The target was a helix-turn-helix transcriptional regulator from Planococcaceae.

Target sequence: MKESLQALLKRKRDLLQLSQQEIADQAGITRQFYGMVECGERKPSVPVAQKLAIVLEVEWTVFFESESNLKLLINKIS

Starting nanobody (VHH), numbered sequentially along the chain: QVQLVESGGGLVQAEGSLRLSCLVSGDVSSLDDMGWYRQAPGKQREFVARIPRSGPLLYADSVRGRFTISKDNSKKTLYLQMGSLQPEDTAVYYCRLIDGTSYWGQGTQVTVSS

Here is the predicted structure of the unmutated complex.
């Protein structure tokens, strides 16, 4: 199976040599909120996800992939 | 071996402008991810601006609209155009290159008087 969101974000942060504080600063959110997003306890809003995607060089959709792919599909059909 | 040298700092009056430069020398594989940070006395170093490898430029909220980051790859130089300077912008400004690891400059002092 694929890398989890937490593993992906930690790997990207390590490759970019950014601390959680630095990512939060660049995305305009608190360090605590970023930590909760990184560990999967919180989902960001779409605008925040898009900013984090730029900061971490990921697709913004990764923040919604497991649950959000299903929700997005249901919403498009509805 | 890899060195980043900042220049262009100095004393300037509030509402003034400065342009910082950061010259990269040595063997680097990429200049694609560079940024500026600053550290005021008694505070932690904070993010100012970044040119990420891909995507739009990034700015701290406190400088958005007043500062412009840019880069000239042919000159291996990163720039920070600082406008509408205020006393709270007073800090040592550091250049950073991320290329497999982080490279930091020694910093240039910017002092904004009221």
């Amino acid at each position: 199976m694929k890398e989890s969101l937490q593993a992906l974000l930690k790997r990207k942060r390590d490759l970019l040599q950014l601390s959680q504080q630095e990512i939060a600063d660049q995305a305009g959110i608190t360090r605590q909120f970023y930590g909760m997003v990184e560990c999967g306890e919180r989902k960001p809003s779409v605008p925040v996800a898009q900013k984090l995607a730029i900061v971490l060089e990921v697709e913004w959709t990764v923040f919604f992939e497991s649950e959000s792919n299903l929700k997005l599909l249901i919403n498009k059909i509805s | 071996q890899v060195q980043l040298v900042e220049s262009g700092g100095g004393l300037v009056q509030a509402e003034g402008s400065l342009r910082l430069s950061c010259l990269v020398s040595g063997d680097v594989s990429s200049l694609d991810d560079m940024g500026w940070y600053r550290q005021a006395p008694g505070k932690q170093r904070e993010f100012v601006a970044r040119i990420p490898r891909s995507g739009p430029l990034l700015y701290a909220d406190s400088v958005r609209g007043r500062f412009t980051i840019s880069k000239d790859n042919s000159k291996k130089t990163l720039y920070l155009q600082m406008g509408s300077l205020q006393p709270e912008d007073t800090a040592v400004y550091y250049c950073r290159l991320i290329d497999g690891t982080s490279y930091w400059g020694q910093g240039t002092q910017v002092t904004v008087s009221s």

All structures and changes in binding described here were predicted by computation, and none was measured.

## Variant 1: R50F/S54A/P56N

R50F/S54A/P56N was predicted to weaken binding greatly relative to the starting design. In the binder's CDR2 loop, Arg50 had hydrogen-bonded to the target's Gln26 and Val55 backbone, Pro56 had rested on target Ile54, and Ser54 had only grazed the surface. Phenylalanine cannot make arginine's hydrogen bonds, which may explain why the variant could not be placed reliably on the target, although the other mutations could have contributed.

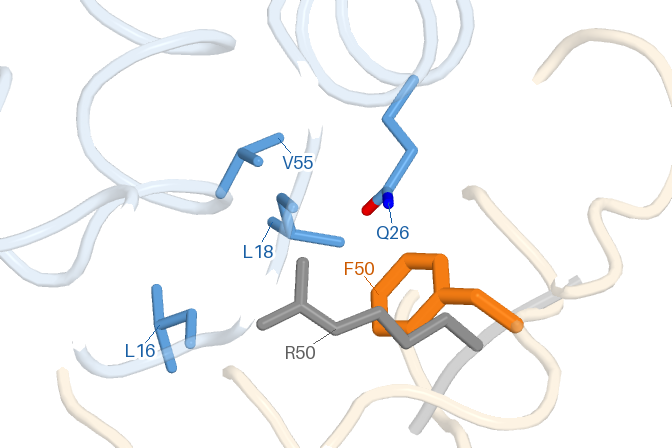
R50F beside target Leu16, Leu18, Gln26 and Val55, with the old side chain in gray, the new one in orange and target residues in blue. Dashes in these pictures mark polar contacts in a single prediction; the description keeps to bonds found in a majority of the models.

## Variant 2: P52S/L58V

The CDR2 pair P52S/L58V scored far below the starting design. Binder Pro52 had just brushed target Ile54, whereas Leu58 had lain against the target's Lys51, Ile54 and Val55. The new binding geometry was uncertain. Valine may have been too short for that largely nonpolar patch, and serine may have loosened the loop.

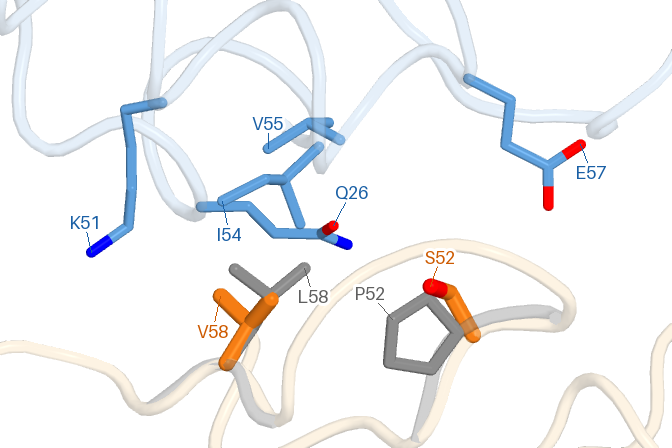
L58V and P52S overlaid on the earlier pose, near target Lys51, Ile54 and Val55.

## Variant 3: R50L/P56W

With R50L/P56W, the nanobody was expected to be a much weaker binder than the starting design. Leucine removed the CDR2 group that had donated hydrogen bonds to target Gln26 and Val55, while tryptophan put a large ring where proline had met target Ile54. No dependable complex emerged, so lost bonds and crowding both remained possible causes.

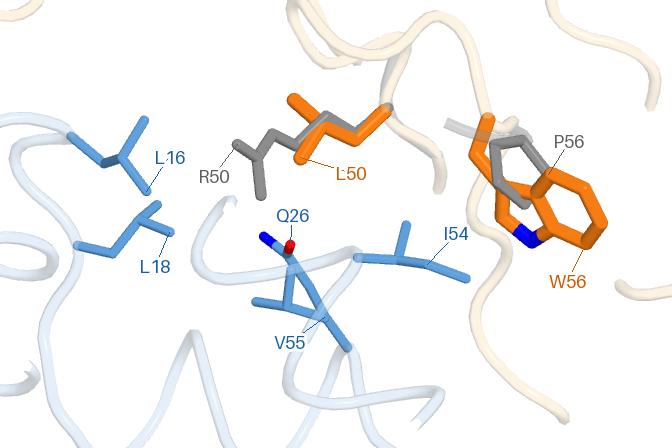
R50L and P56W superimposed on the earlier pose, with target Gln26, Ile54 and Val55.

## Variant 4: P52A/T101G

P52A/T101G scored about level with the starting design and was not kept. Ala52 in CDR2 gave up proline's faint contact with target Ile54. In CDR3, Thr101 had hydrogen-bonded to target Gln17, which glycine only skimmed. Packing was also lost between binder Leu58 and target Val55, and between binder Ile98 and target Leu16. The contacts did not explain why these losses cost so little.

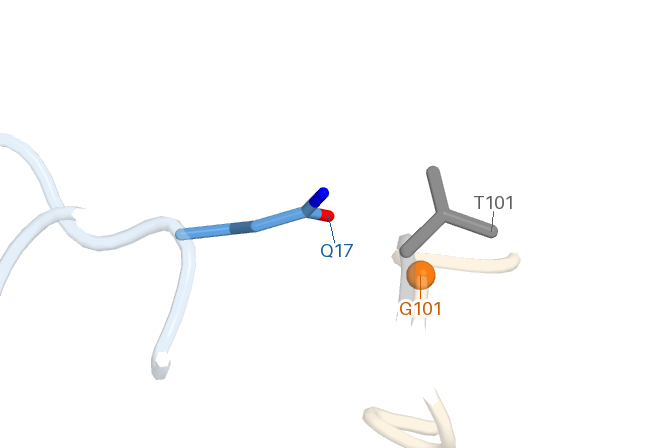
T101G next to target Gln17.

## Variant 5: D33G/G100V

A large weakening of binding was predicted for D33G/G100V against the starting design. Asp33 in CDR1 had sat near the like charge of target Glu57, and Gly100 in CDR3 had lightly touched target Gln17. Removing a repulsion would ordinarily help, yet the variant had no well-defined placement. Because glycine allows unusual backbone angles, adding one and removing another may have disturbed the loops.

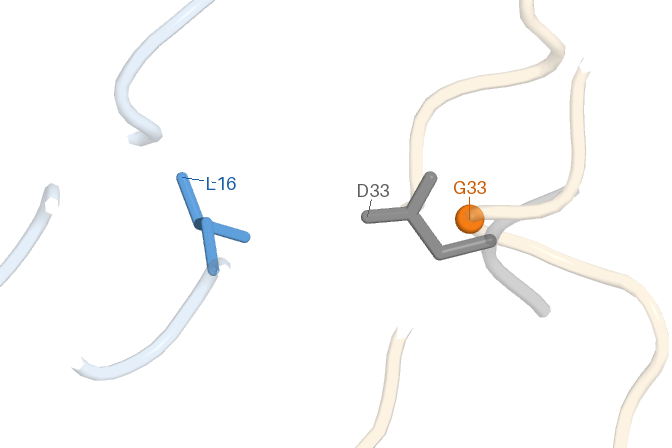
D33G laid onto the earlier pose, with target Leu16.

## Variant 6: L58V/I98M

L58V/I98M scored below the starting design. Leu58 in CDR2 had covered target Lys51, Ile54 and Val55, and Ile98 in CDR3 had leaned on target Leu16. The new contacts could not be assigned with confidence. Both replacements were still hydrophobic, suggesting that shape and reach mattered as well as greasiness.

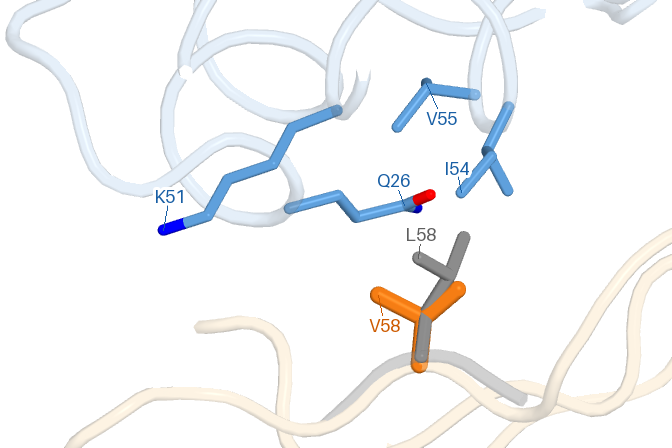
L58V among target Gln26, Lys51, Ile54 and Val55.

## Variant 7: R50W/S102Q

R50W/S102Q was expected to be a far weaker binder than the starting design. Tryptophan has one rigidly held donor, probably a poor substitute for binder Arg50's reach to both Gln26 and Val55 on the target. Ser102 in CDR3 had bonded to target Gln17 through its backbone, which glutamine could in principle also do, but the modelled complex was too uncertain to tell.

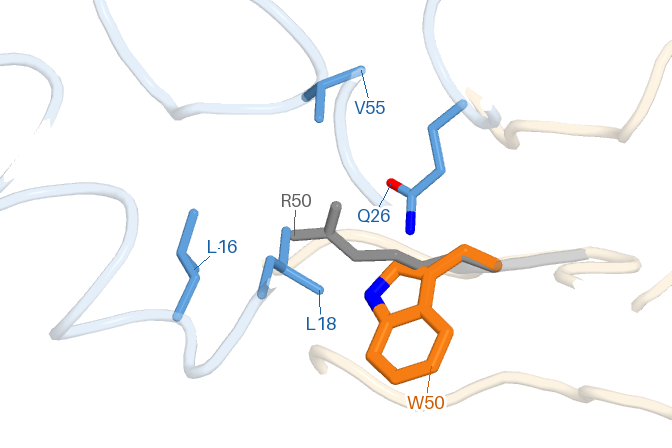
R50W overlaid on the earlier pose, beside target Leu18, Gln26 and Val55.

## Variant 8: P56Y/T101G

P56Y/T101G was predicted to strengthen binding and replaced the starting design as the current lead. Tyr56 in CDR2 lay against target Ile54 as proline had, perhaps offering that nonpolar side chain a broader face. In CDR3, Gly101 lost threonine's hydrogen bond to target Gln17, and the backbone bond from binder Ser102 went too. T101G had also appeared in the neutral variant 4, hinting at a role for tyrosine, but neither mutation was tested alone.

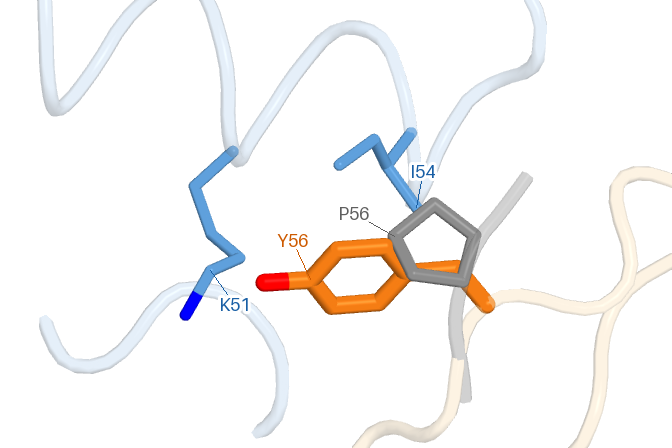
P56Y beside target Lys51 and Ile54.

## Variant 9: L58M/R96K/S102A

Adding L58M/R96K/S102A gave a design that scored above the current lead, and all three mutations were carried forward. Binder Leu58 had contacted target Ile54 and Val55, whereas methionine settled against target Gln26. In CDR3, Lys96 gave up arginine's salt bridge to target Glu22, kept the hydrogen bond to the target's Gln17 backbone and added one to its Leu16 backbone. Ala102 packed against target Gln17, which serine had only brushed.

The binder's framework contacts shifted too. Tyr37 traded its hydrogen bond to target Glu22 for one to Gln26 and gained packing with target Leu18, while Arg45 bonded to the target's Gln17 backbone. Binder Arg64 was no longer near the like charge of target Lys51, although binder Tyr56 lost its hold on target Ile54. The benefit may have come from this broad resettling.

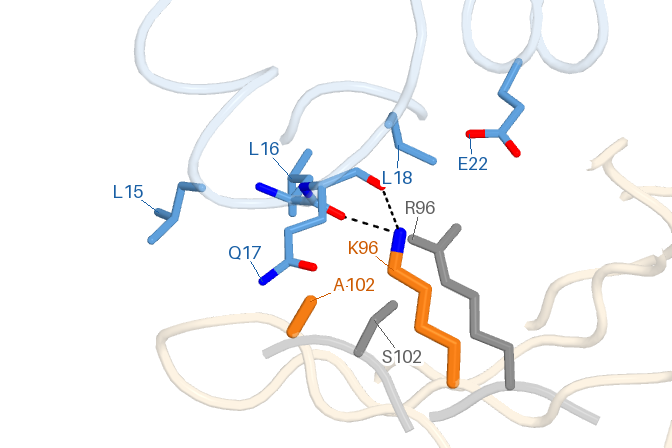
R96K and S102A with target Leu16, Gln17, Leu18 and Glu22.

## Variant 10: S54R/I98V

S54R/I98V scored far below the current lead. Arg54 in CDR2 kept serine's slight contact with target Ile54 and just reached target Glu57. Val98 in CDR3 still rested on target Leu16, and binder Arg53 even gained a salt bridge to target Glu57. Valine may have buried less surface, but the contacts did not account for so large a drop.

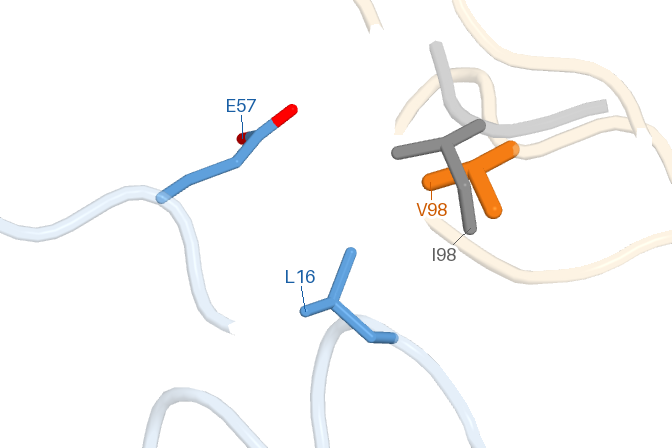
I98V with target Leu16 and Glu57.

## Variant 11: R50V/K96Y/A102Y

Binding was predicted to weaken sharply when R50V/K96Y/A102Y was added to the current lead. Binder Arg50 and Lys96 had both donated hydrogen bonds to the target's backbone, and Ala102 had fitted against target Gln17. No trustworthy arrangement was found, plausibly because both flexible donors were gone and CDR3 had two bulky rings to accommodate.

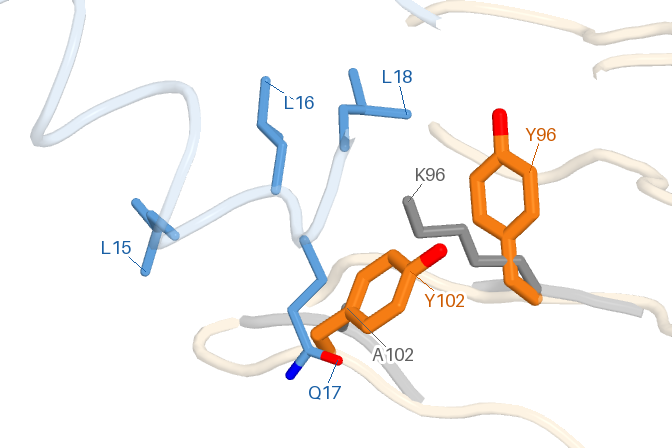
A102Y and K96Y superimposed on the earlier pose, along target Leu15, Leu16, Gln17 and Leu18.

## Variant 12: P52H/G101A/A102T

P52H/G101A/A102T was expected to be a much weaker binder than the current lead. Pro52 in CDR2 had by then been packing against target Ile54, while in CDR3 Gly101 had skimmed target Leu15 and Ala102 had met target Gln17. Each replacement was larger, so crowding was a reasonable guess, though the new contacts remained unresolved.

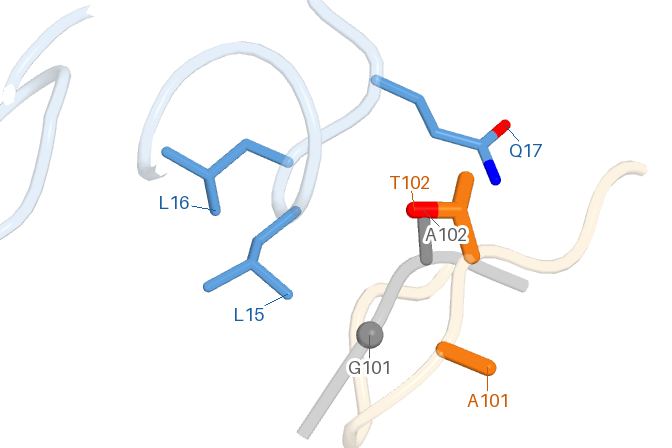
A102T and G101A near target Leu15, Leu16 and Gln17.

## Variant 13: K96Q/G101D

The CDR3 pair K96Q/G101D was predicted to weaken binding severely compared with the current lead. Binder Lys96 had bonded to the backbone of target Leu16 and Gln17, where carbonyl oxygens would suit its positive tip. Glutamine is shorter and neutral, and aspartate added charge where glycine had grazed target Leu15. Either could have left the binder without a clear position.

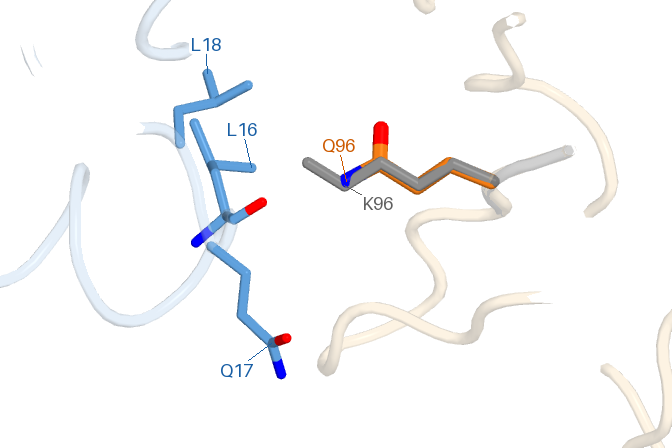
K96Q laid onto the earlier pose, beside target Leu16, Gln17 and Leu18.

## Variant 14: R50Q/R53L

R50Q/R53L, both in CDR2, scored far below the current lead. Arg50 had hydrogen-bonded to target Gln26 and Val55 and also packed against the latter, whereas Arg53 had scarcely reached target Glu57. The variant's placement was unreliable. Glutamine's polarity may not have made up for arginine's length and charge, though losing a positive charge near target Glu57 could also have mattered.

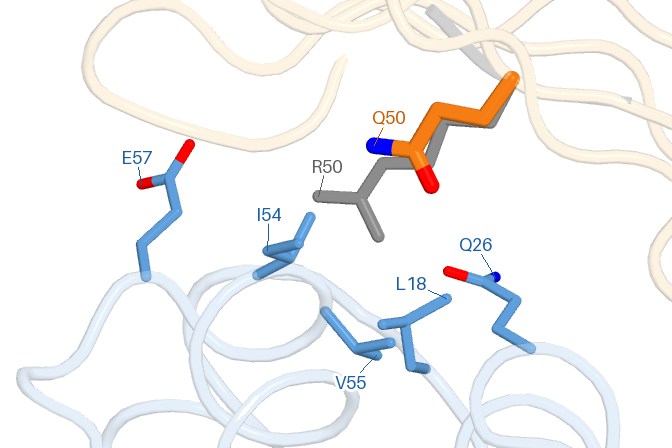
R50Q overlaid on the earlier pose, with target Gln26, Val55 and Glu57.

## Variant 15: D33K/G101P/A102Y

Relative to the current lead, D33K/G101P/A102Y was expected to be a far weaker binder. Reversing the charge of binder Asp33 could have attracted target Glu57, but no convincing complex was obtained to show it. In CDR3, proline restricted the backbone near target Leu15 and tyrosine added bulk at target Gln17, possibly outweighing any electrostatic gain.

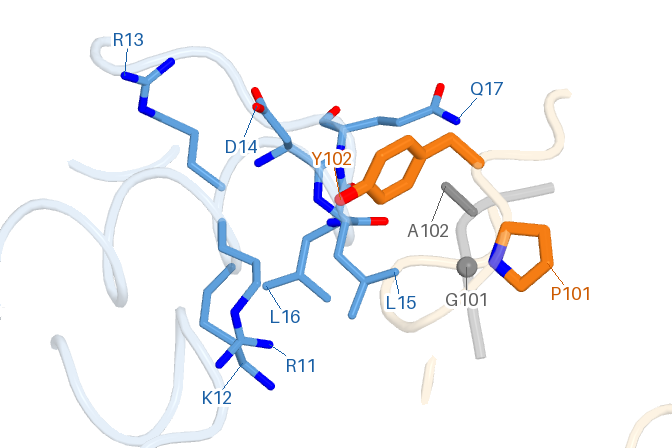
A102Y and G101P superimposed on the earlier pose, along the target stretch from Arg11 to Gln17.

## Variant 16: D33L/R50L/G100N

D33L/R50L/G100N was predicted to weaken the current lead's binding greatly. It removed the binder's negative charge near target Glu57, but also Arg50's bonds to target Gln26 and Val55, and it replaced a CDR3 glycine at the edge of target Leu15. As with earlier replacements of binder Arg50, the binding geometry became uncertain, consistent with an anchoring role.

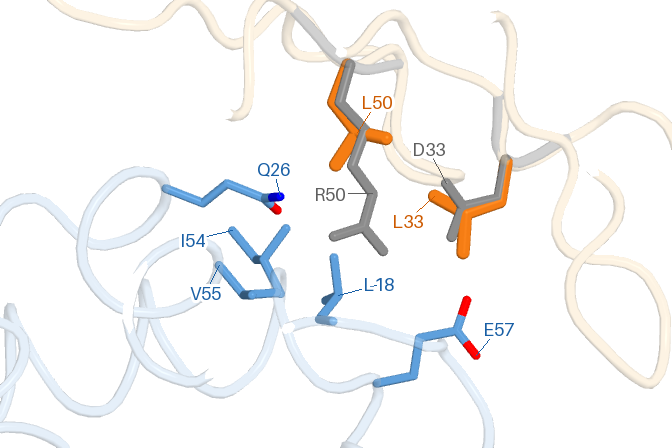
R50L and D33L laid onto the earlier pose, near target Gln26, Val55 and Glu57.

## Variant 17: S29F/P52A/S54G

S29F/P52A/S54G was expected to be a stronger binder and became the current lead. Position 29 in CDR1 made no lasting target contact as either serine or phenylalanine. In CDR2, Ala52 only brushed target Ile54 where proline had packed, and Gly54 lost serine's light touch on it. Meanwhile, binder Tyr56 regained its packing against target Ile54. Smaller neighbors may have let the ring settle back, but no single mutation could be credited.

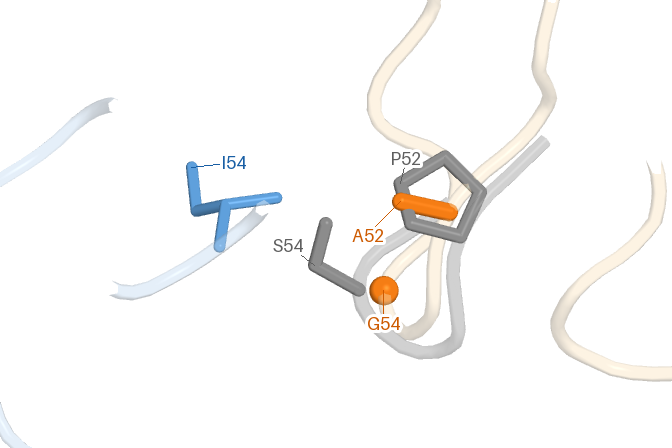
P52A and S54G beside target Ile54.

## Variant 18: R50G/K96L/G101S

With R50G/K96L/G101S, the design scored far below the current lead. Neither glycine nor leucine could reproduce the side-chain hydrogen bonds from binder Arg50 to target Gln26 and Val55, or from binder Lys96 to target Leu16 and Gln17. Those losses probably contributed to the poorly defined complex, while the effect of serine near target Leu15 could not be separated.

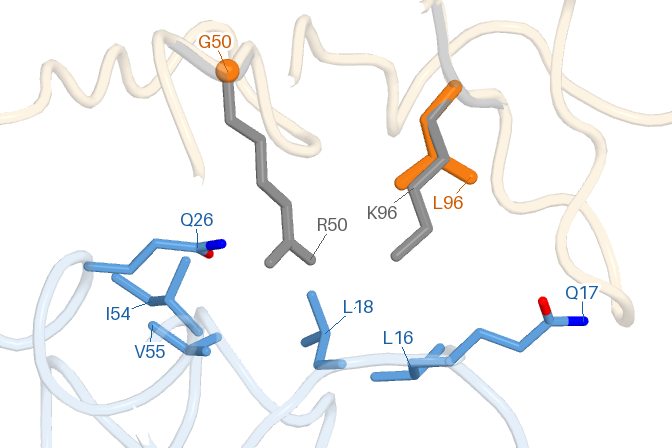
R50G and K96L overlaid on the earlier pose, with target Leu16, Gln17, Gln26 and Val55.

## Variant 19: R50L/G100W

The prediction for R50L/G100W was much weaker binding than for the current lead. Leucine in CDR2 offered no donor to target Gln26 or the Val55 backbone, and tryptophan replaced a CDR3 glycine that had hardly met target Leu15. The variant could not be positioned with confidence, perhaps through missing bonds, a distorted loop or both.

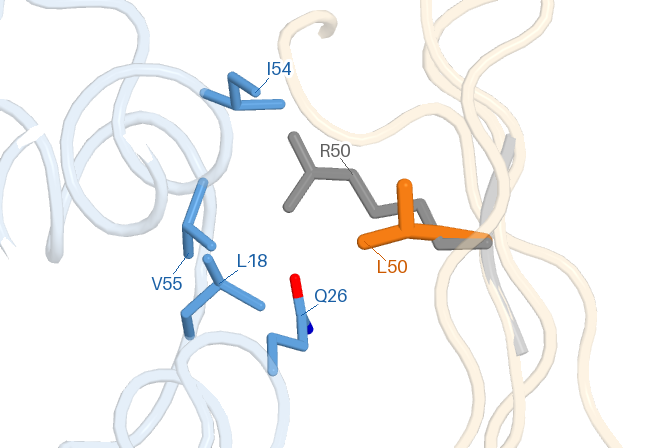
R50L superimposed on the earlier pose, among target Leu18, Gln26, Ile54 and Val55.

## The final design and what the target wants

Variant 17 was the best design overall, carrying S29F/P52A/S54G/P56Y/L58M/R96K/T101G/S102A. It was expected to be a far stronger binder than the starting design, and its interface was predicted with confidence.

Final sequence: QVQLVESGGGLVQAEGSLRLSCLVSGDVFSLDDMGWYRQAPGKQREFVARIARGGYLMYADSVRGRFTISKDNSKKTLYLQMGSLQPEDTAVYYCKLIDGGAYWGQGTQVTVSS

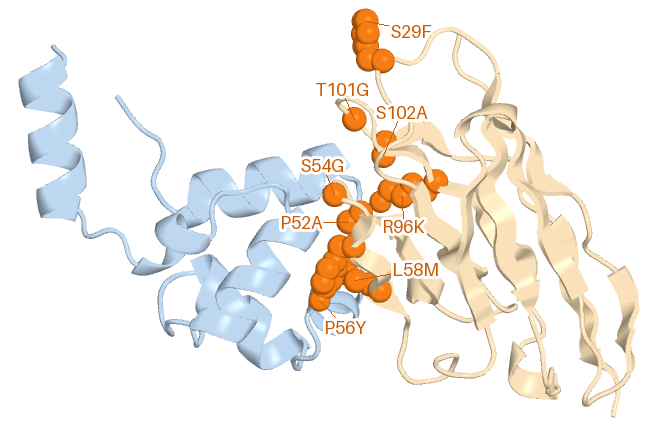
The whole final complex, with the target in pale blue, the binder in pale orange and side chains that differ from the start as orange spheres.

The predictions favored long, positive hydrogen-bond donors that reached the target's backbone: binder Arg50 at target Val55, with a further bond to Gln26, and binder Lys96 at target Leu16 and Gln17. Around these they favored aromatic or nonpolar packing, with the binder's Tyr56, Met58, Ile98 and Ala102 on the target's Ile54, Gln26, Leu16 and Gln17, respectively. Small residues suited binder positions 52, 54 and 100 to 102.

The binder's framework also carried part of the interface. Its aromatic Tyr37 met target Leu18, Glu22 and Gln26, Phe47 lay on target Gln26, and Trp104 hydrogen-bonded to target Gln17. Its Arg45 paired with target Glu22 and bonded to the Gln17 backbone.

The predictions disfavored variants that replaced binder Arg50, removed the positive charge at 96, shortened 58 to valine or put bulky residues at 100 to 102. No variant that relieved the repulsion between binder Asp33 and target Glu57 came out ahead. Because mutations always came in groups, these preferences remained inferences from combinations.